Scientist: The site's most distinctive residue is a leucine at the very end of the target chain. The target is the large ribosomal subunit protein eL20 from Nanoarchaeota, or possibly one domain of it, and the binder is a nanobody, numbered sequentially along its chain.

Target: MEVKIYRVTGRINKVKIVHASKRKEGVITKRKIIYNFSKEVLGLNEKEVKERILSLFGSVYKVKRNNISIQEIKEIKNEDVTDQKLRKFLEMLKNGQL

Starting binder: QVQLQESGGGLVQAGGSLRLSCAVSGITASSYNMYWYRQAPGKQRELVAIILPFGLKLYADSAKGRFTISRDNTKNTVYLQMDNLKPEDTAVYYCNARRLGLSYWGQGTQVTVSS

The predicted pose of the binder on its target:
């Protein structure tokens, strides 16, 4: 099996408590905020990558899966990587530094 | 005692193909970053290809589209398939196993591409 680099794009619906009025009035205003995301990850196939991204957002950002919308999963070439941490990792490999 | 043993080199006409093998003993190849390098007479050694433990493959520009690195974990062996060979591919090819702070080299195998 060959590991590939994927770019996953999508949206996250997140509820944020906004103090549009004073809390002493007993009113709490909730607002939906839509975050667009783009993540570059290593994986074997789109199914594995999709599950990994959903689990990441669930465990780290505490976002339920029905609030995560995957728009695209695309295999990308090494030179198309924009994530700085992943770029540095790939460069270190090419230079024999790992 | 770690050993990397390259084989499969030889004389081949331009346009031809060769498959190099790097038989690994004393370590598990799938636990190391596995490299192919080559060195032509009078030149510095240069990277050809890398395969990582999890299977990501990287190639030098000179190798892209013509060379394929692979690993057979049951044989603890790394391969370099070289297609559409050119005279400028003539070199000694070396297998290298690397993991932070560790580096093991093979003895090399000669590849000669005639026109």
């Amino acid at each position: 099996m060959e590991v590939k680099i994927y770019r996953v794009t999508g949206r996250i619906n997140k509820v944020k408590i906004v103090h549009a009025s004073k809390r002493k009035e007993g009113v709490i205003t909730k607002r939906k905020i839509i975050y667009n995301f783009s993540k570059e990850v290593l994986g074997l196939n789109e199914k594995e990558v999709k599950e990994r991204i959903l689990s990441l957002f669930g465990s780290v950002y505490k976002v339920k899966r029905n609030n995560i919308s995957i728009q695209e999963i695309k295999e990308i070439k090494n030179e198309d990587v924009t994530d700085q941490k992943l770029r540095k990792f790939l460069e270190m490999l090419k230079n024999g530094q790992l | 005692q770690v050993q990397l043993q390259e084989s499969g080199g030889g004389l081949v006409q331009a346009g031809g193909s060769l498959r190099l093998s790097c038989a690994v003993s004393g370590i598990t190849a799938s636990s190391y970053n596995m490299y192919w390098y080559r060195q032509a007479p009078g030149k510095q050694r240069e990277l050809v290809a890398i395969i990582l433990p999890f299977g990501l493959k990287l190639y030098a520009d000179s190798a892209k589209g013509r060379f394929t690195i692979s690993r057979d974990n049951t044989k603890n062996t790394v391969y370099l398939q070289m297609d559409n060979l050119k005279p400028e591919d003539t070199a000694v090819y070396y297998c290298n196993a690397r993991r932070l702070g560790l580096s093991y080299w093979g003895q090399g195998t000669q590849v000669t591409v005639s026109s």

Colleague: All the structures and binding changes here are computed predictions, not observations.

Scientist: The binder's Leu100, in CDR3, has no assignable contacts, since the starting design cannot be placed reliably. True or false: with Leu100Gly, predicted binding weakens.

Colleague: False; it is predicted to bind better. The complex now has a defined pose, with Gly100 grazing the target's terminal Leu98. Losing the side chain may let the loop approach that chain end. This becomes the running best.

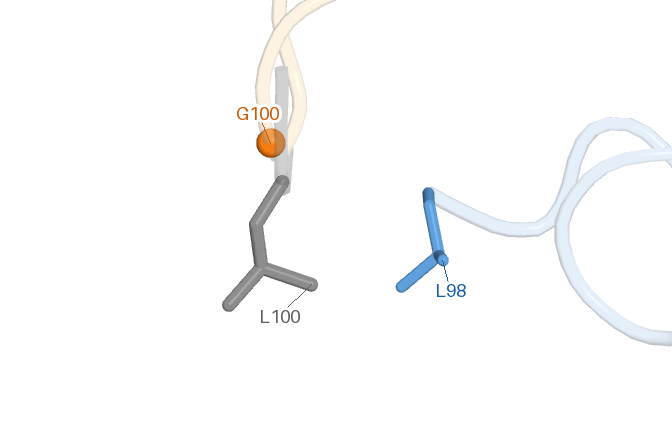
Leu100Gly beside target Leu98, with the old side chain in gray, the new residue in orange and the target in blue. Here and below, any dashes link polar atoms that lie close in one sampled model; the discussion ignores those that don't recur across predictions.

Scientist: In CDR2, Leu56 rests against the target's Val3 and Leu42. Does Leu56Phe make a better binder?

Colleague: Yes, by prediction, and it is carried forward. Phe56 keeps those partners and adds Ile5 and Leu90. The larger ring probably covers more of this hydrophobic patch between the target's strands and helix.

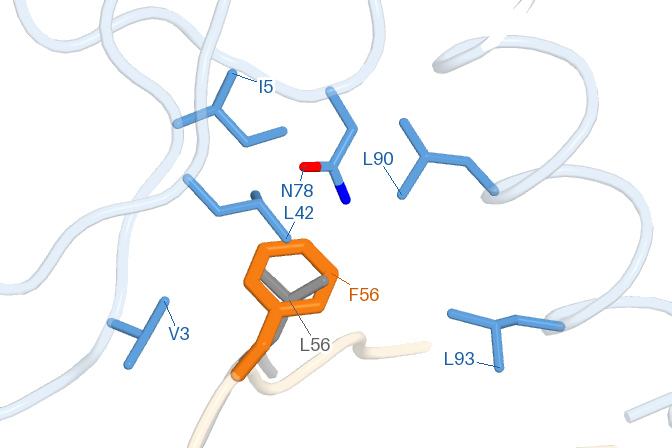
Leu56Phe with target Val3, Ile5, Leu42 and Leu90.

Scientist: Tyr35, in CDR1, hydrogen-bonds to the backbone of target Leu93 and Leu98 and leans on Gly96. Phe56 sits on that patch. The binder's Arg98, in CDR3, bonds to the Gly96 backbone and lies against target Gly96 and Leu98. Do Tyr35Leu, Phe56Arg and Arg98Gly together enhance binding?

Colleague: No, they greatly reduce predicted binding, and no reliable pose remains. They remove hydrogen-bonding side chains and put a charge at a greasy patch, but the blame cannot be divided.

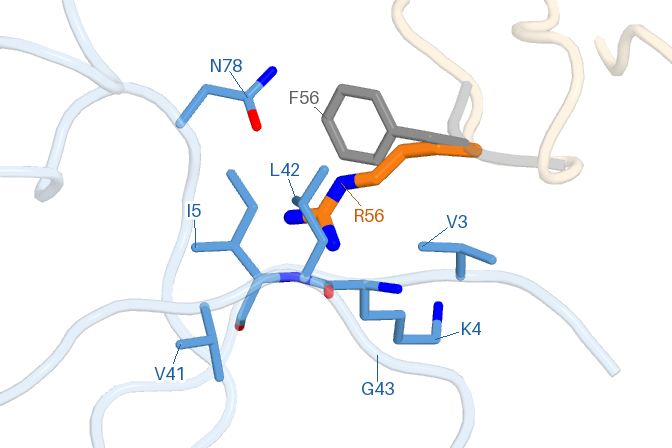
Phe56Arg overlaid on the earlier design's pose, near target Val3, Ile5 and Leu42.

Scientist: In CDR2, Phe54 grazes target Val3, Gly55 brushes Glu2 and Val3, and Leu58 lies against Leu93 and Lys94. Is the variant with Phe54Tyr, Gly55Pro and Leu58Glu predicted to be the better binder?

Colleague: No, predicted far worse, with its placement uncertain. Proline could distort the loop, and glutamate is a poor partner for the target's Leu93, though neither is tried alone.

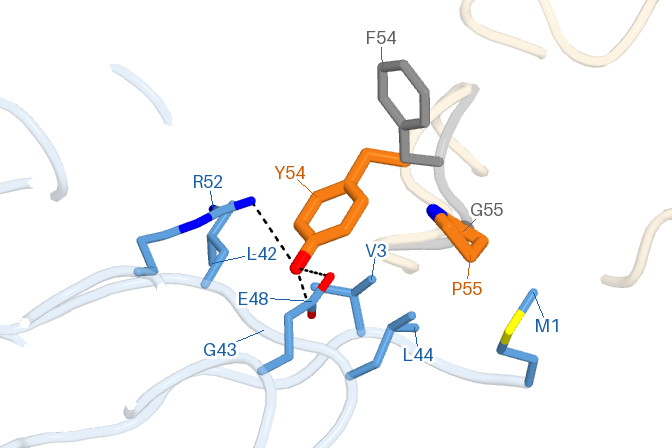
Phe54Tyr and Gly55Pro near target Met1, Val3 and Leu42.

Scientist: Back to Tyr35, which bonds to the backbone of target Leu93 and Leu98. True or false: with Tyr35Phe, the binder is expected to bind less well than the running best.

Colleague: True, the prediction is weaker binding. Phe35 only skims those leucines, and the hydrogen bonds are gone. The substitution removes just the hydroxyl, so that group appears to anchor the target's tail.

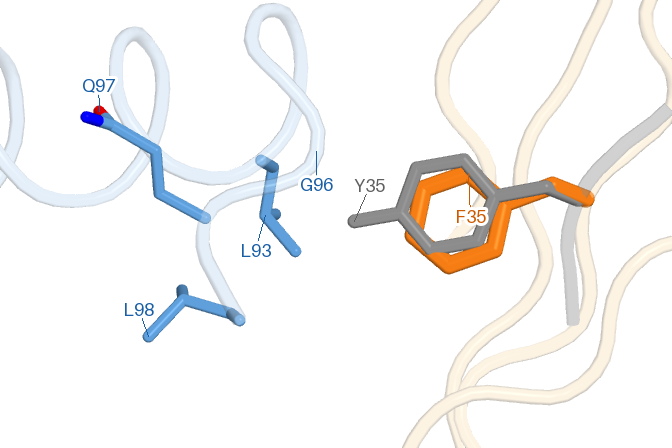
Tyr35Phe with target Leu93, Gly96 and Leu98.

Scientist: Phe56 covers target Val3, Ile5, Leu42 and Leu90. Does Phe56Met make this a better binder?

Colleague: No, a far worse one in the prediction, with no dependable pose. Being hydrophobic is apparently not enough. Methionine's flexible, unbranched chain may fit the patch less securely than a ring or branched leucine.

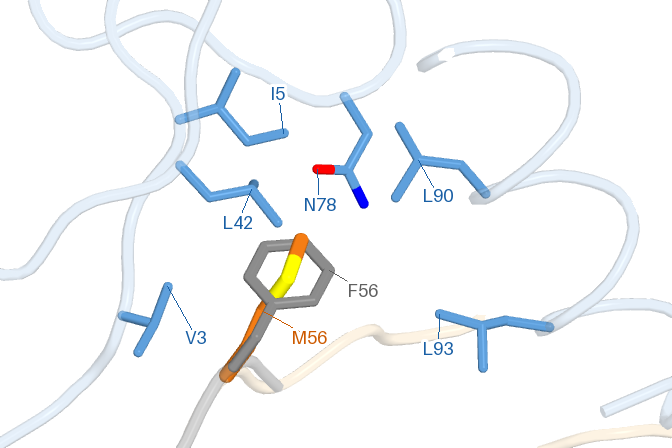
Phe56Met with target Val3, Ile5, Leu42 and Leu90.

Scientist: Gly55 lightly meets target Glu2 and Val3, and Lys57, also in CDR2, rests on Glu2. Does the Gly55Thr and Lys57Arg variant enhance binding?

Colleague: No, predicted binding is about unaltered. Thr55 makes a backbone-to-backbone hydrogen bond with Val3, Arg57 adds a salt bridge to Glu2, and Phe56 reaches Leu93. Exposed polar contacts may gain little over contact with water. The running best stands.

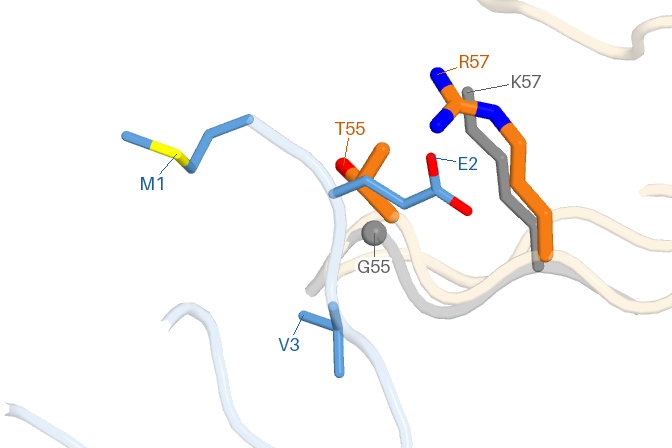
Gly55Thr and Lys57Arg with target Met1, Glu2 and Val3.

Scientist: The binder's Arg98 bonds to the target's Gly96 backbone and lies along Gly96 and Leu98. Is the Arg98Pro variant predicted to be better?

Colleague: No, predicted worse. Pro98 only brushes target Leu98 and cannot donate a hydrogen bond. Although Phe56 gains Leu93, the binder's Asn33 loses its bond to the Leu98 backbone and Leu58 leaves Leu93. The hold on the tail seems to loosen.

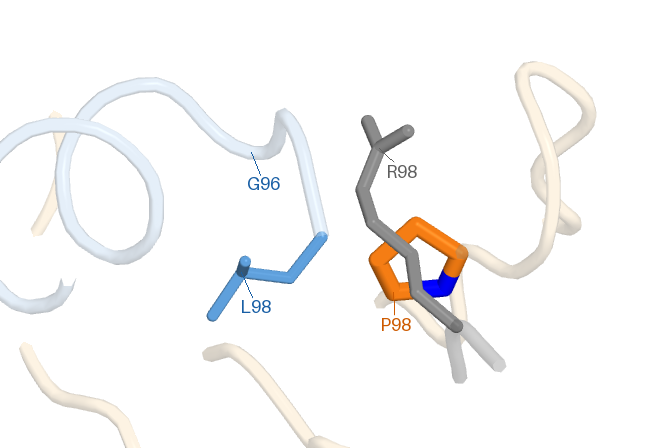
Arg98Pro with target Gly96 and Leu98.

Scientist: Gly55 skims target Glu2 and Val3, while Leu58 meets Leu93 and Lys94. True or false: with Gly55Ser and Leu58Pro, predicted binding falls below the running best.

Colleague: True, far below, and the binder cannot be placed with confidence. Since position 55 accepts threonine in another variant, I suspect the proline, which shortens the side chain and constrains the backbone. This pair does not isolate it, though.

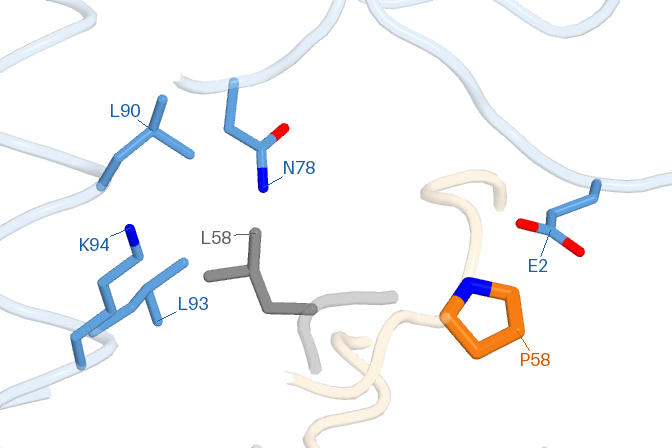
Leu58Pro overlaid on the earlier design's pose, near target Leu90, Leu93 and Lys94.

Scientist: Lys57 lies against target Glu2. Does Lys57Pro make a better binder?

Colleague: No, it is predicted to be much worse, again without a trustworthy pose. Proline removes both the positive charge and the backbone NH, and it may bend the stretch that presents the binder's Phe56 and Leu58.

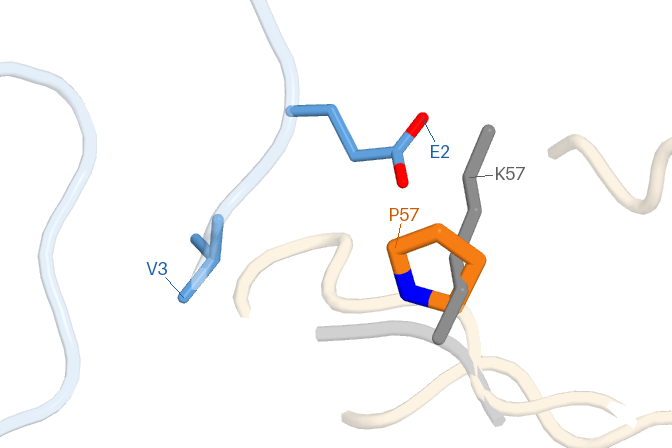
Lys57Pro overlaid on the earlier design's pose, near target Glu2 and Val3.

Scientist: Ile50, in CDR2, presses on target Leu93. Does Ile50Val enhance binding?

Colleague: No, computed binding is essentially unchanged. Val50 still meets Leu93, and Phe56 now does too. The shorter branched side chain seems sufficient, but the running best keeps isoleucine.

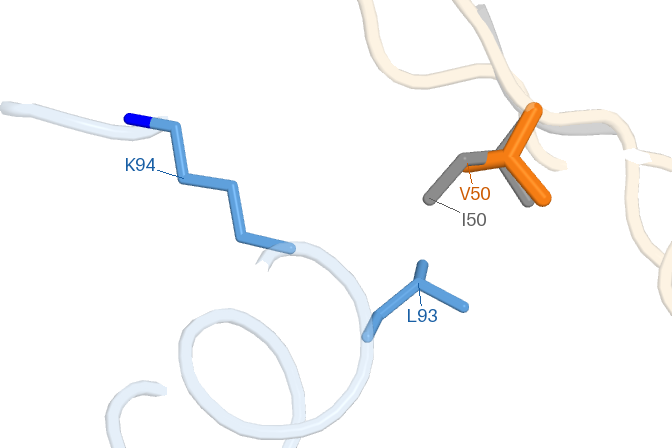
Ile50Val with target Leu93 and Lys94.

Scientist: Leu58 contacts target Leu93 and Lys94, and the binder's Arg98 holds the Gly96 backbone and touches Leu98. Is the variant with Leu58Phe and Arg98Thr predicted to be better?

Colleague: No, predicted worse. Phe58 keeps Lys94 but trades Leu93 for Asn78, and Thr98 only grazes Gly96 and Leu98, without the hydrogen bond. Phe56 picks up Leu93 and Gly100 bonds to the Leu98 backbone, apparently without making up the loss. Either substitution could be responsible.

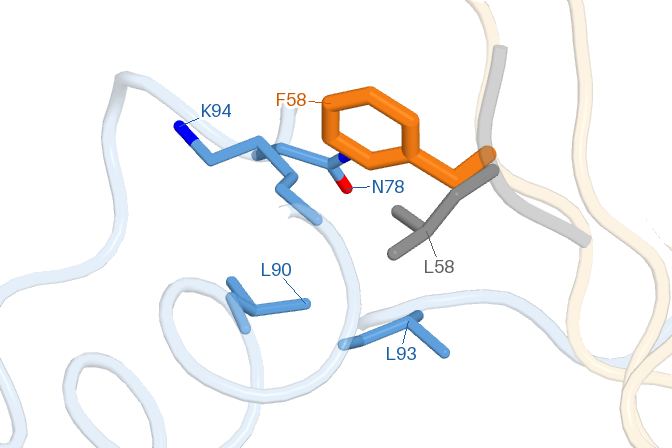
Leu58Phe with target Asn78, Leu90, Leu93 and Lys94.

Scientist: In CDR2, Leu52 sits against target Phe89 and Leu93, and Phe54 just reaches Val3. True or false: with Leu52Ala and Phe54Val, the binder is expected to bind less well.

Colleague: False; it is expected to bind better, and this is the new running best. Ala52 only brushes Leu93, Val54 skims Val3 and Leu42, and Arg98 stops resting on target Leu98. But Phe56 gains Leu93, and Gly100 forms a backbone-to-backbone bond with Leu98. Less bulk may let the binder settle differently, though neither substitution can be credited alone.

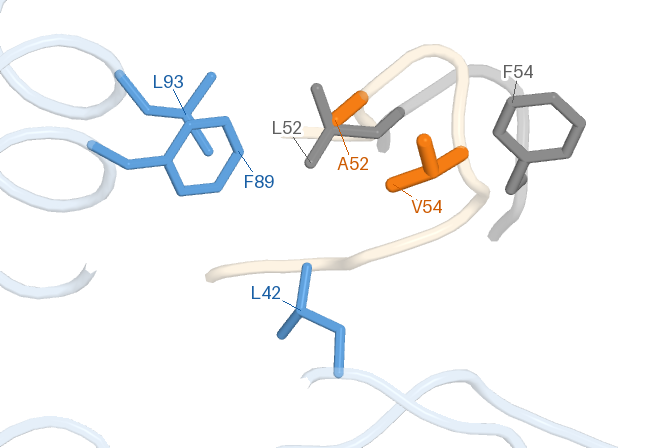
Leu52Ala and Phe54Val with target Leu42, Phe89 and Leu93.

Scientist: Lys57 still rests on target Glu2, and Arg99, in CDR3, grazes Leu98. Do Lys57Asn and Arg99Tyr make a better binder?

Colleague: No, a worse one by prediction. The new residues keep the same partners, and Gly55 even gains a backbone bond with Val3, so the contacts do not explain it. Lost positive charge, particularly near Glu2, is one possibility.

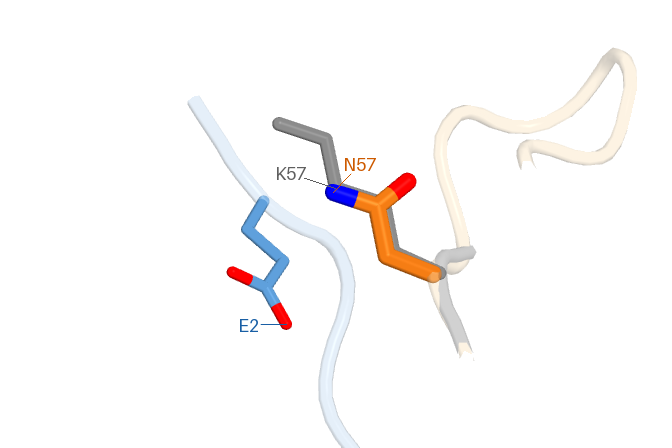
Lys57Asn beside target Glu2.

Scientist: Ser31 in CDR1 and Pro53 in CDR2 have no consistent target contact, while Phe56 covers Val3, Ile5, Leu42, Leu90 and Leu93. Do Ser31Thr, Pro53Arg and Phe56Leu together enhance binding?

Colleague: Yes, they enhance predicted binding and are carried forward. Thr31 and Arg53 still make no lasting contact, and Leu56 keeps only Val3, Ile5 and Leu42. Meanwhile Ile50 gains Lys94, Ala52 settles on Leu93, and Leu58 reaches Asn78. The altered loop may seat differently against the helix. Phenylalanine beat leucine in the earlier setting, so this does not show that leucine itself is better.

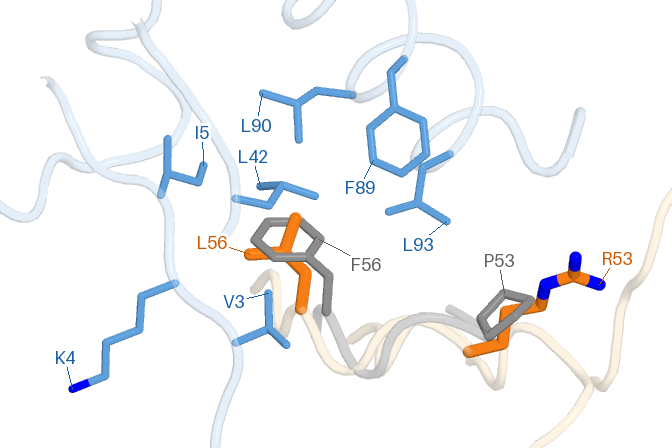
Phe56Leu and Pro53Arg near target Val3, Ile5, Leu42, Phe89 and Leu93.

Scientist: Ile50 now meets target Leu93 and Lys94. Is the Ile50Tyr variant predicted to be the better binder?

Colleague: No, predicted comparable, so isoleucine stays. Tyr50 keeps both partners, but Leu58 loses Leu90, Leu93 and Lys94. The ring may simply take over space from its neighbor.

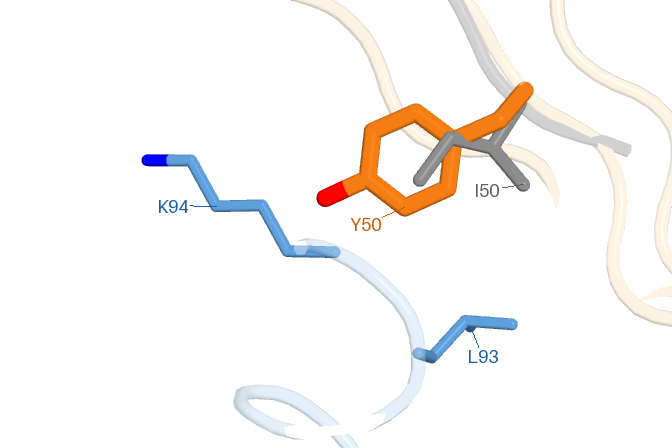
Ile50Tyr with target Leu93 and Lys94.

Scientist: Which design is best overall?

Colleague: The one carrying Ser31Thr, Leu52Ala, Pro53Arg, Phe54Val and Leu100Gly, with position 56 back at leucine. It is predicted to bind far better than the start, with a confidently modelled interface.

Final binder: QVQLQESGGGLVQAGGSLRLSCAVSGITASTYNMYWYRQAPGKQRELVAIIARVGLKLYADSAKGRFTISRDNTKNTVYLQMDNLKPEDTAVYYCNARRGGLSYWGQGTQVTVSS

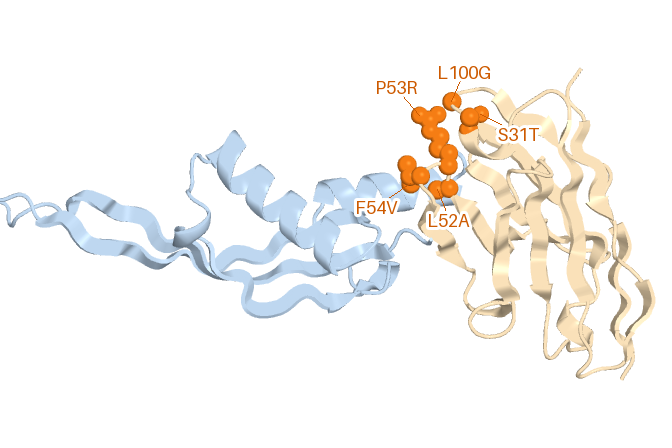
The final complex, with the target in pale blue, the binder in pale orange and side chains that differ from the start as orange spheres.

Scientist: So what does this target want from a binder?

Colleague: The predictions favor hydrogen bonds to the backbone of its last helix and tail. The binder's Tyr35 bonds to Leu93, Arg98 to Gly96, and Asn33 and Gly100 to Leu98. Keep the tyrosine hydroxyl and the arginine, and prefer glycine to leucine at 100.

They also favor well-fitted hydrophobic side chains. Binder position 56 takes leucine or phenylalanine against Val3, Ile5 and Leu42, and Leu58 spans Asn78, Leu90, Leu93 and Lys94. Position 50 accepts isoleucine, valine or tyrosine on Leu93, while smaller residues at 52 and 54 do well as a pair. At the edge, lysine or arginine at 57 suits Glu2. The framework's Lys64 forms a salt bridge with target Glu79, though the binder's Asp61 puts a like charge close to that glutamate.

The predictions argue against methionine at 56 and proline at 57 or 98. Arginine at 56, proline at 55 and replacements for Leu58 are also suspect, although they fare badly only alongside other substitutions and are never tried alone.